# Designing a minibinder against an HTH HARE-type domain

The target is an HTH HARE-type domain-containing protein from Nitrososphaerota.

Target sequence: MKKSKNLKIVGVRMSDANDSIHGIVVRILKQSGKPMRVKDITEKVLKIKKIHSKTPMNSVVNKLQTSKHVIRIGHGLYSYKE

Starting minibinder: QQRQQRLQALQVFLKSSQADGNKNAIKAARTAQRTLREGGGAKEIAELFKKNPLAYDQFTAMVDGADKLPEAKSALEDLKDAVEREVDQ

Modelled complex:
């Protein structure tokens, strides 16, 4: 999305807010370029999108575990997979 | 008494897993409760999570995110700590 780069000042996060939790999680990991802890991934997701769950971290982990673009490196540690 | 507190902590884990629709975590939570009812402890739950690392991550995430569940948080953290000691051995 060409406008998402022009919206970086305003909000790549705005286009992210319209995405599913899964799409946001994958993008966070891809942009990180390194493995991330569940807590850190969740923190970044919540800055963009409301999660309607009393346990939003678990909702994020569920998406991490069901995505074909995510690999589990270790306990609570996930990375982007091409 | 410890067993009852752990069963209640696992009930929180079960309900969280049900709300997220995570079938693997639901199964792990139910198996852990059954293990405790049959006389097992943290060691047996740790063995369950070693064989189901995805459910282990779900459990850990639920405990770490339990700021909104203050009445259950102590039991959850105590169970998590006991399980982690057994996993790390």
């Amino acid at each position: 999305m060409k406008k998402s780069k022009n919206l970086k000042i305003v909000g790549v996060r705005m286009s992210d807010a319209n995405d599913s939790i899964h799409g946001i999680v994958v993008r966070i990991l891809k942009q990180s370029g390194k493995p991330m802890r569940v807590k850190d991934i969740t923190e970044k997701v919540l800055k963009i999108k409301k999660i309607h769950s009393k346990t939003p971290m678990n909702s994020v982990v569920n998406k991490l575990q069901t995505s074909k673009h995510v690999i589990r490196i270790g306990h609570g540690l996930y990375s982007y997979k091409e | 008494q410890q067993r009852q507190q752990r069963l209640q902590a696992l009930q929180v884990f079960l309900k969280s897993s049900q709300a997220d629709g995570n079938k693997n975590a639901i199964k792990a939570a139910r198996t852990a409760q059954r293990t405790l009812r049959e006389g097992g402890g943290a060691k047996e739950i740790a063995e369950l999570f070693k064989k189901n690392p995805l459910a282990y991550d779900q459990f850990t995430a639920m405990v770490d995110g339990a700021d909104k569940l203050p009445e259950a948080k102590s039991a959850l953290e105590d169970l998590k700590d006991a399980v982690e000691r057994e996993v790390d051995q």

All structures and binding effects described here come from computer modelling rather than measurement.

## Helix 4 and the target's helical face

The first variant makes two substitutions in binder helix 4, L54T and Q58T. Leu54 rests against target Gln65 and hydrogen-bonds to it through the backbone, while Gln58 bonds to target Asn58 and Gln65 and leans on Val61. The pair comes out behind in the prediction. Thr54 keeps leucine's contacts, but Thr58 loses the link to target Asn58, perhaps because it is too short to span the site. The starting design remains the baseline.

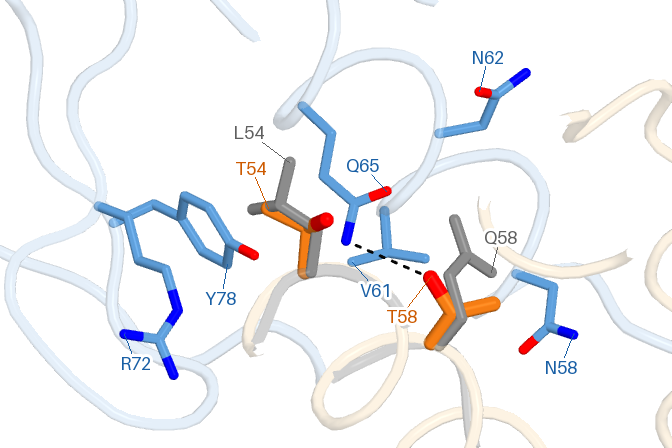
L54T and Q58T near target Asn58, Val61 and Gln65, with old side chains in gray, new ones in orange and target residues in blue. These views use one predicted model apiece and draw its polar contacts as dashes; a bond that most other predictions lack is treated as absent in the text.

Q58P and T60L replace the same glutamine and Thr60, which touches and hydrogen-bonds to target His75. This variant is predicted to be severely damaging. Pro58 meets target Val61 and Gln65 without hydrogen bonds, and Leu60 has no lasting contact. Proline also lacks the backbone NH that a helix relies on, so distortion may add to the loss of polar contacts.

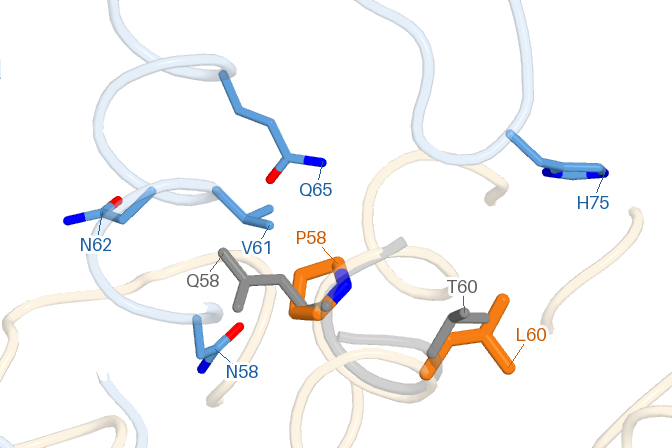
Q58P and T60L beside target Asn58, Val61, Gln65 and His75.

Next come A61F and E84K. Binder Ala61 sits against target Met57, and Glu84, in helix 5, only grazes His75. The result is less likely to bind, by the model. Phe61 reaches target Val38, Met57, Val61 and Gly76, while Lys84 makes no persistent contact. However, binder Asp57 stops nestling against target Tyr78, and Gln58 loses its bond to Gln65. The ring may gain its contacts by displacing those of its neighbours.

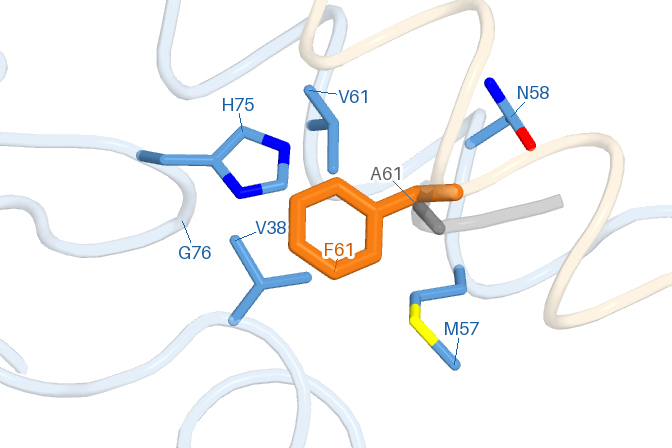
A61F among target Val38, Met57, Val61 and Gly76.

A61G shrinks that alanine, while G65Q adds a side chain a turn further on, where the binder's glycine just brushes target Met57. In silico, the combination underperforms badly. Gly61 hardly reaches the target, although the new glutamine contacts target Thr55 and bonds to Asn58 and the Met57 backbone. Losing alanine's methyl group and helix-forming tendency could outweigh those gains, or the glutamine could crowd the site.

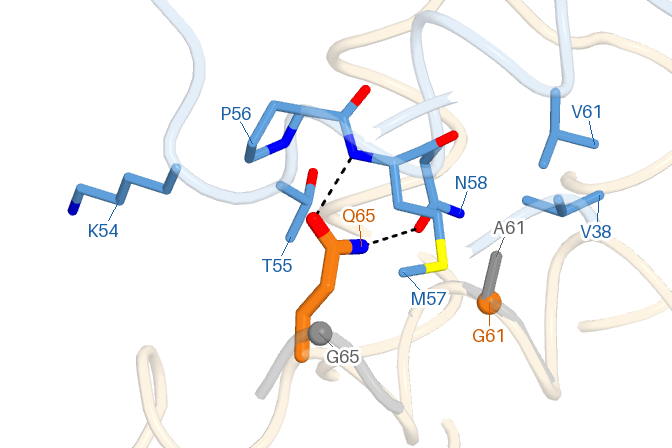
A61G and G65Q next to target Thr55, Met57 and Asn58.

## Around target Asn62, Gln65 and His75

N22D and Y56M alter two separate contacts: Asn22, in a binder loop, hydrogen-bonds to target Asn62, and Tyr56 lies against His75. Predicted binding falls sharply, and the model cannot place the binder reliably. Aspartate adds a charge and cannot donate a hydrogen bond as asparagine does, while methionine lacks tyrosine's ring. Either could contribute.

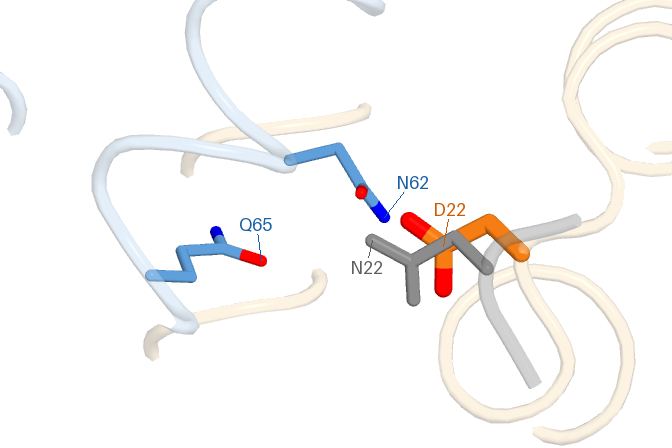
N22D near target Asn62 and Gln65.

L54W enlarges the leucine at target Gln65, and E84N neutralizes the glutamate at the fringe of His75. This variant comes out far behind in the prediction. Trp54 touches target Gln65 and Thr66, but its backbone no longer bonds to Gln65, and binder Gln58 lets go of that residue too. With Asn84 still peripheral, the bulky indole is the likelier cause.

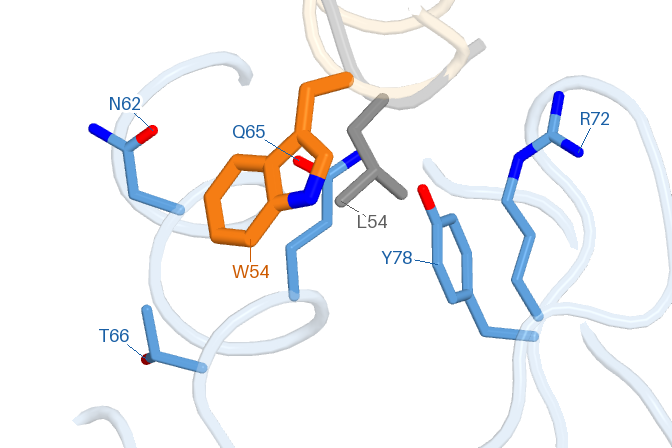
L54W beside target Gln65 and Thr66.

S16A and Y56T affect binder Ser16, which hydrogen-bonds to target Thr55 from helix 1, and the tyrosine on His75. Together they are predicted to be advantageous, and the variant becomes the baseline. Ala16 still touches target Thr55, whereas Thr56 and Thr60 both lose hold of His75. Binder Asp20 and Asn22 gain contacts with target Asn62, and Gln58 trades its bond to Gln65 for one to the Asn58 backbone. Alanine may steady helix 1, but neither substitution is tested alone.

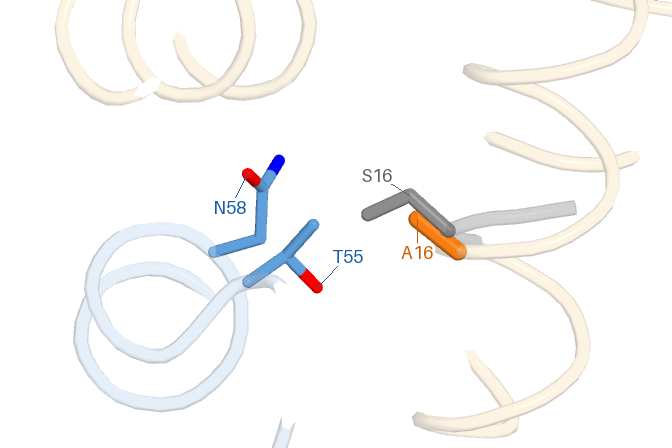
S16A near target Thr55 and Asn58.

## Helix 1 and the ends of helix 4

Q5K and S17A both fall in binder helix 1, at positions with no regular target contact. The model finds them tolerated, with essentially no change. The new residues also stay clear of the target, which probably explains the indifference. Neither is carried forward.

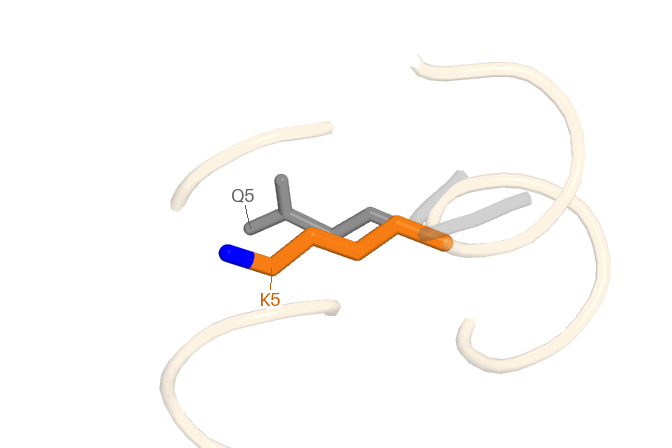
Q5K, with no target residue close enough to be drawn.

L54I swaps the leucine at target Gln65 for its isomer, and K68M changes a binder loop residue that touches target Pro56. The predicted effect is neutral, so the baseline stays. Ile54 preserves both the backbone bond and the packing, suggesting that a similarly sized aliphatic group serves equally well. Met68 shifts to target Lys54, and binder Asp20 switches from Ser59 to Ser53.

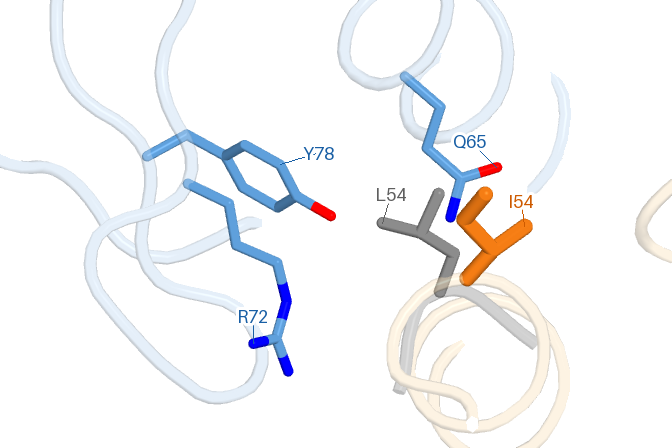
L54I beside target Gln65, Arg72 and Tyr78.

D57S is paired with G65L. Binder Asp57 forms a salt bridge with target Arg72 and hydrogen-bonds to Tyr78 and the Gly76 backbone, while Gly65 has no consistent partner in this baseline. By the model, the variant is much less likely to bind, and no dependable arrangement emerges. Serine has neither the charge nor the reach of aspartate, though leucine may also be too large for position 65.

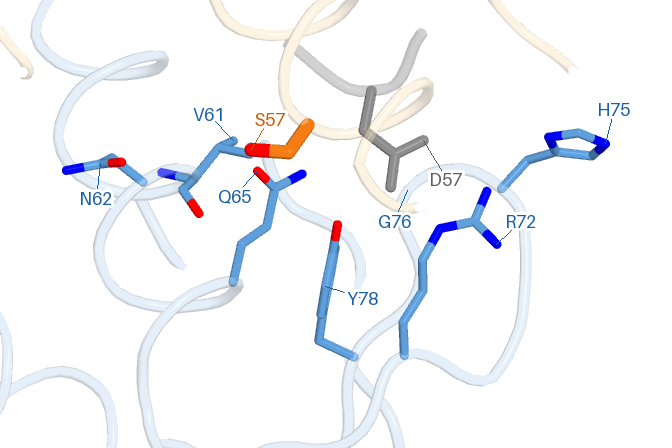
D57S, laid onto the earlier design's pose, near target Arg72, Gly76 and Tyr78.

D20G removes a binder side chain that bonds to target Ser59 and touches Asn62, and L54Y puts a ring in place of the leucine at Gln65. The pair underperforms in silico. Gly20 only skims target Asn62, while Tyr54 keeps the backbone bond and extends to Arg72. The lost aspartate contacts and glycine's flexibility offer a plausible explanation, but the tyrosine may share the cost.

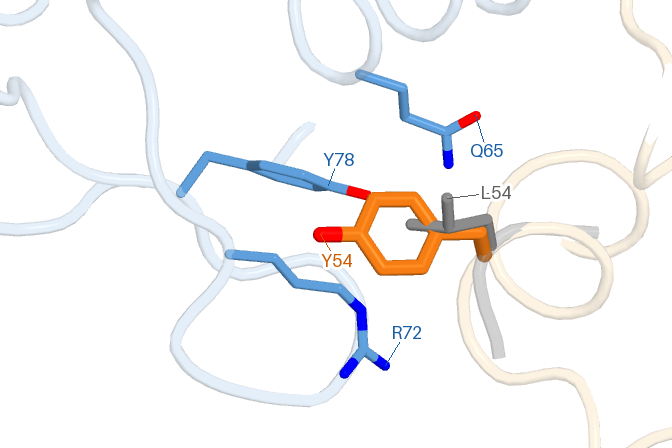
L54Y next to target Gln65, Arg72 and Tyr78.

## The target's Arg72–Tyr78 patch and Asn58

L48A trims a leucine in binder helix 3, and T56Y restores the original tyrosine. Neither outgoing residue is in sustained contact with the target. This variant comes out ahead in the prediction and takes over as the baseline. Tyr56 again lies against target His75, while Ala48 stays out of the interface. Binder Phe13 replaces Ala16 at target Thr55, Asp20 moves from Ser59 to Ser53, and Asn22 bonds to the Asn58 backbone. The recovered ring contact may help, which would suggest that the earlier gain owed more to S16A than to Y56T. An indirect effect of L48A is also possible.

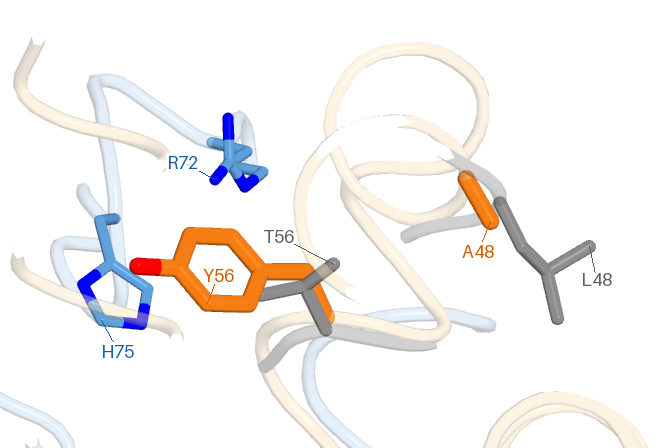
T56Y and L48A, shown with target Arg72 and His75.

A25I and P53L enlarge two marginal binder contacts: Ala25 in helix 2, near target Asn58, and Pro53 in helix 4, near Arg72. The change is predicted to be damaging. Both new side chains settle against those partners, but binder Gln58 loses a bond to target Asn58 and its contact with Val61, and Asn24 moves from Gln65 to Asn62. Extra hydrophobic bulk seems to disturb the nearby polar network.

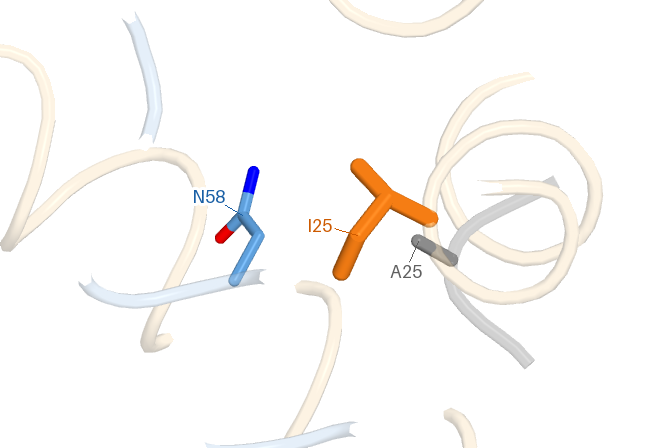
A25I beside target Asn58.

A25L revisits the alanine near target Asn58, together with D57N at the aspartate that joins Arg72, Gly76 and Tyr78. The variant falls far behind in the prediction, leaving the binder's position uncertain. Asparagine has nearly the shape of aspartate but cannot form a salt bridge, which hints that charge matters here. Crowding by Leu25 could also play a part.

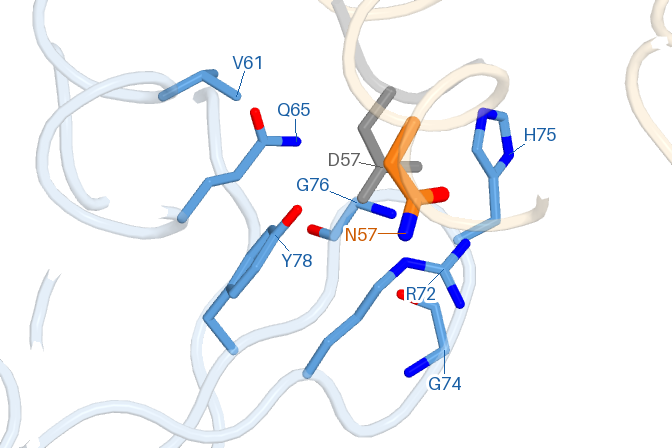
D57N, laid onto the earlier design's pose, near target Arg72, Gly76 and Tyr78.

D57L and Q58Y replace that aspartate and the neighbouring glutamine, which contacts target Asn58, Val61 and Gln65. The model rates the result far less likely to bind and finds no convincing complex. Leucine offers no side-chain hydrogen bonds, and tyrosine's rigid ring is probably a poor stand-in for glutamine's flexible amide.

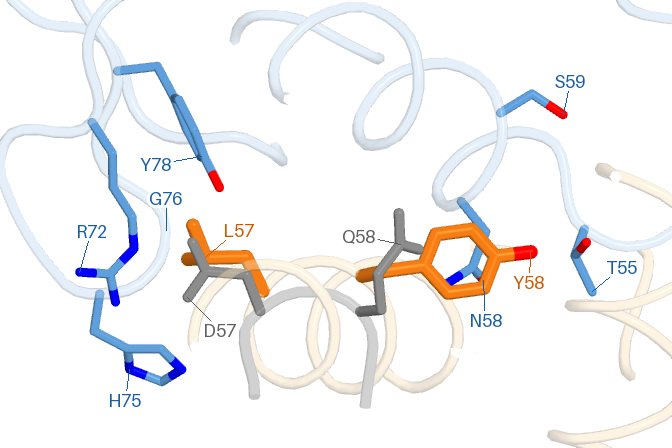
D57L and Q58Y, laid onto the earlier design's pose, with target Asn58, Arg72, Gly76 and Tyr78.

M62V changes a binder methionine whose backbone bonds to target Asn58, and E84Y replaces the glutamate that grazes His75. In silico, the pair underperforms by a wide margin. Val62 loses the bond, and Tyr84 finds no stable partner. Binder Phe13 also leaves target Thr55, and Asp20 leaves Ser53. Valine, branched close to the backbone and less suited to helices, may shift this part of the binder.

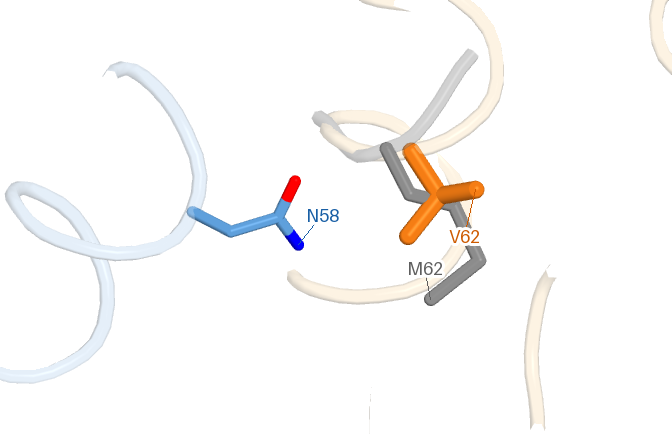
M62V next to target Asn58.

## What this target wants

The best design is the baseline carrying S16A and L48A, with Tyr56 back in place. It comes out far ahead of the starting design in the prediction, and its interface is modelled with confidence.

Final sequence: QQRQQRLQALQVFLKASQADGNKNAIKAARTAQRTLREGGGAKEIAEAFKKNPLAYDQFTAMVDGADKLPEAKSALEDLKDAVEREVDQ

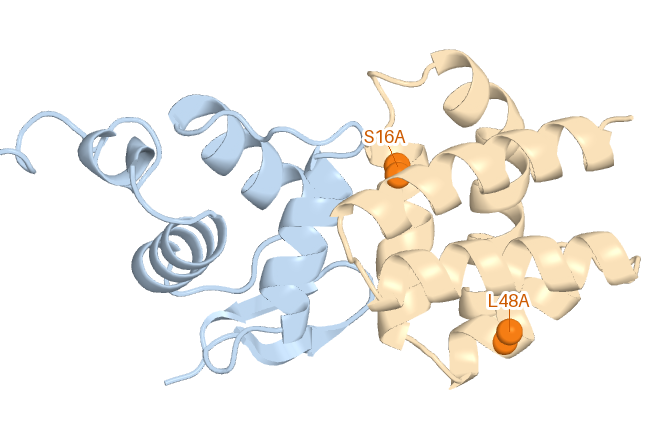
The final complex, with the target in pale blue, the binder in pale orange and side chains that differ from the start as orange spheres.

The predictions favor an interface built on binder helix 4, although paired substitutions leave each position's share uncertain. They point to a negatively charged Asp57 facing target Arg72, Gly76 and Tyr78, and a long, polar Gln58 spanning target Asn58, Val61 and Gln65. Binder position 54 suits leucine or isoleucine, with its backbone bonded to target Gln65. Tyr56 and Thr60 meet target His75, though that contact appears dispensable. Ala61 fits against target Met57, and Met62 keeps a backbone bond to Asn58.

Outside that helix, the favored design places Phe13 against target Thr55 and uses the polar Asp20, Asn22 and Asn24 to bond to target Ser53, Asn58 and Gln65, respectively. It has alanine at binder positions 16 and 48.

The predictions discourage losing the charge at binder position 57, putting proline or glycine into helix 4, and adding bulk at positions 25, 54, 61 or 65. Here, larger side chains often gain modelled contacts while their neighbours lose hydrogen bonds, and the model prefers designs that keep the polar network around Asp57 and Gln58.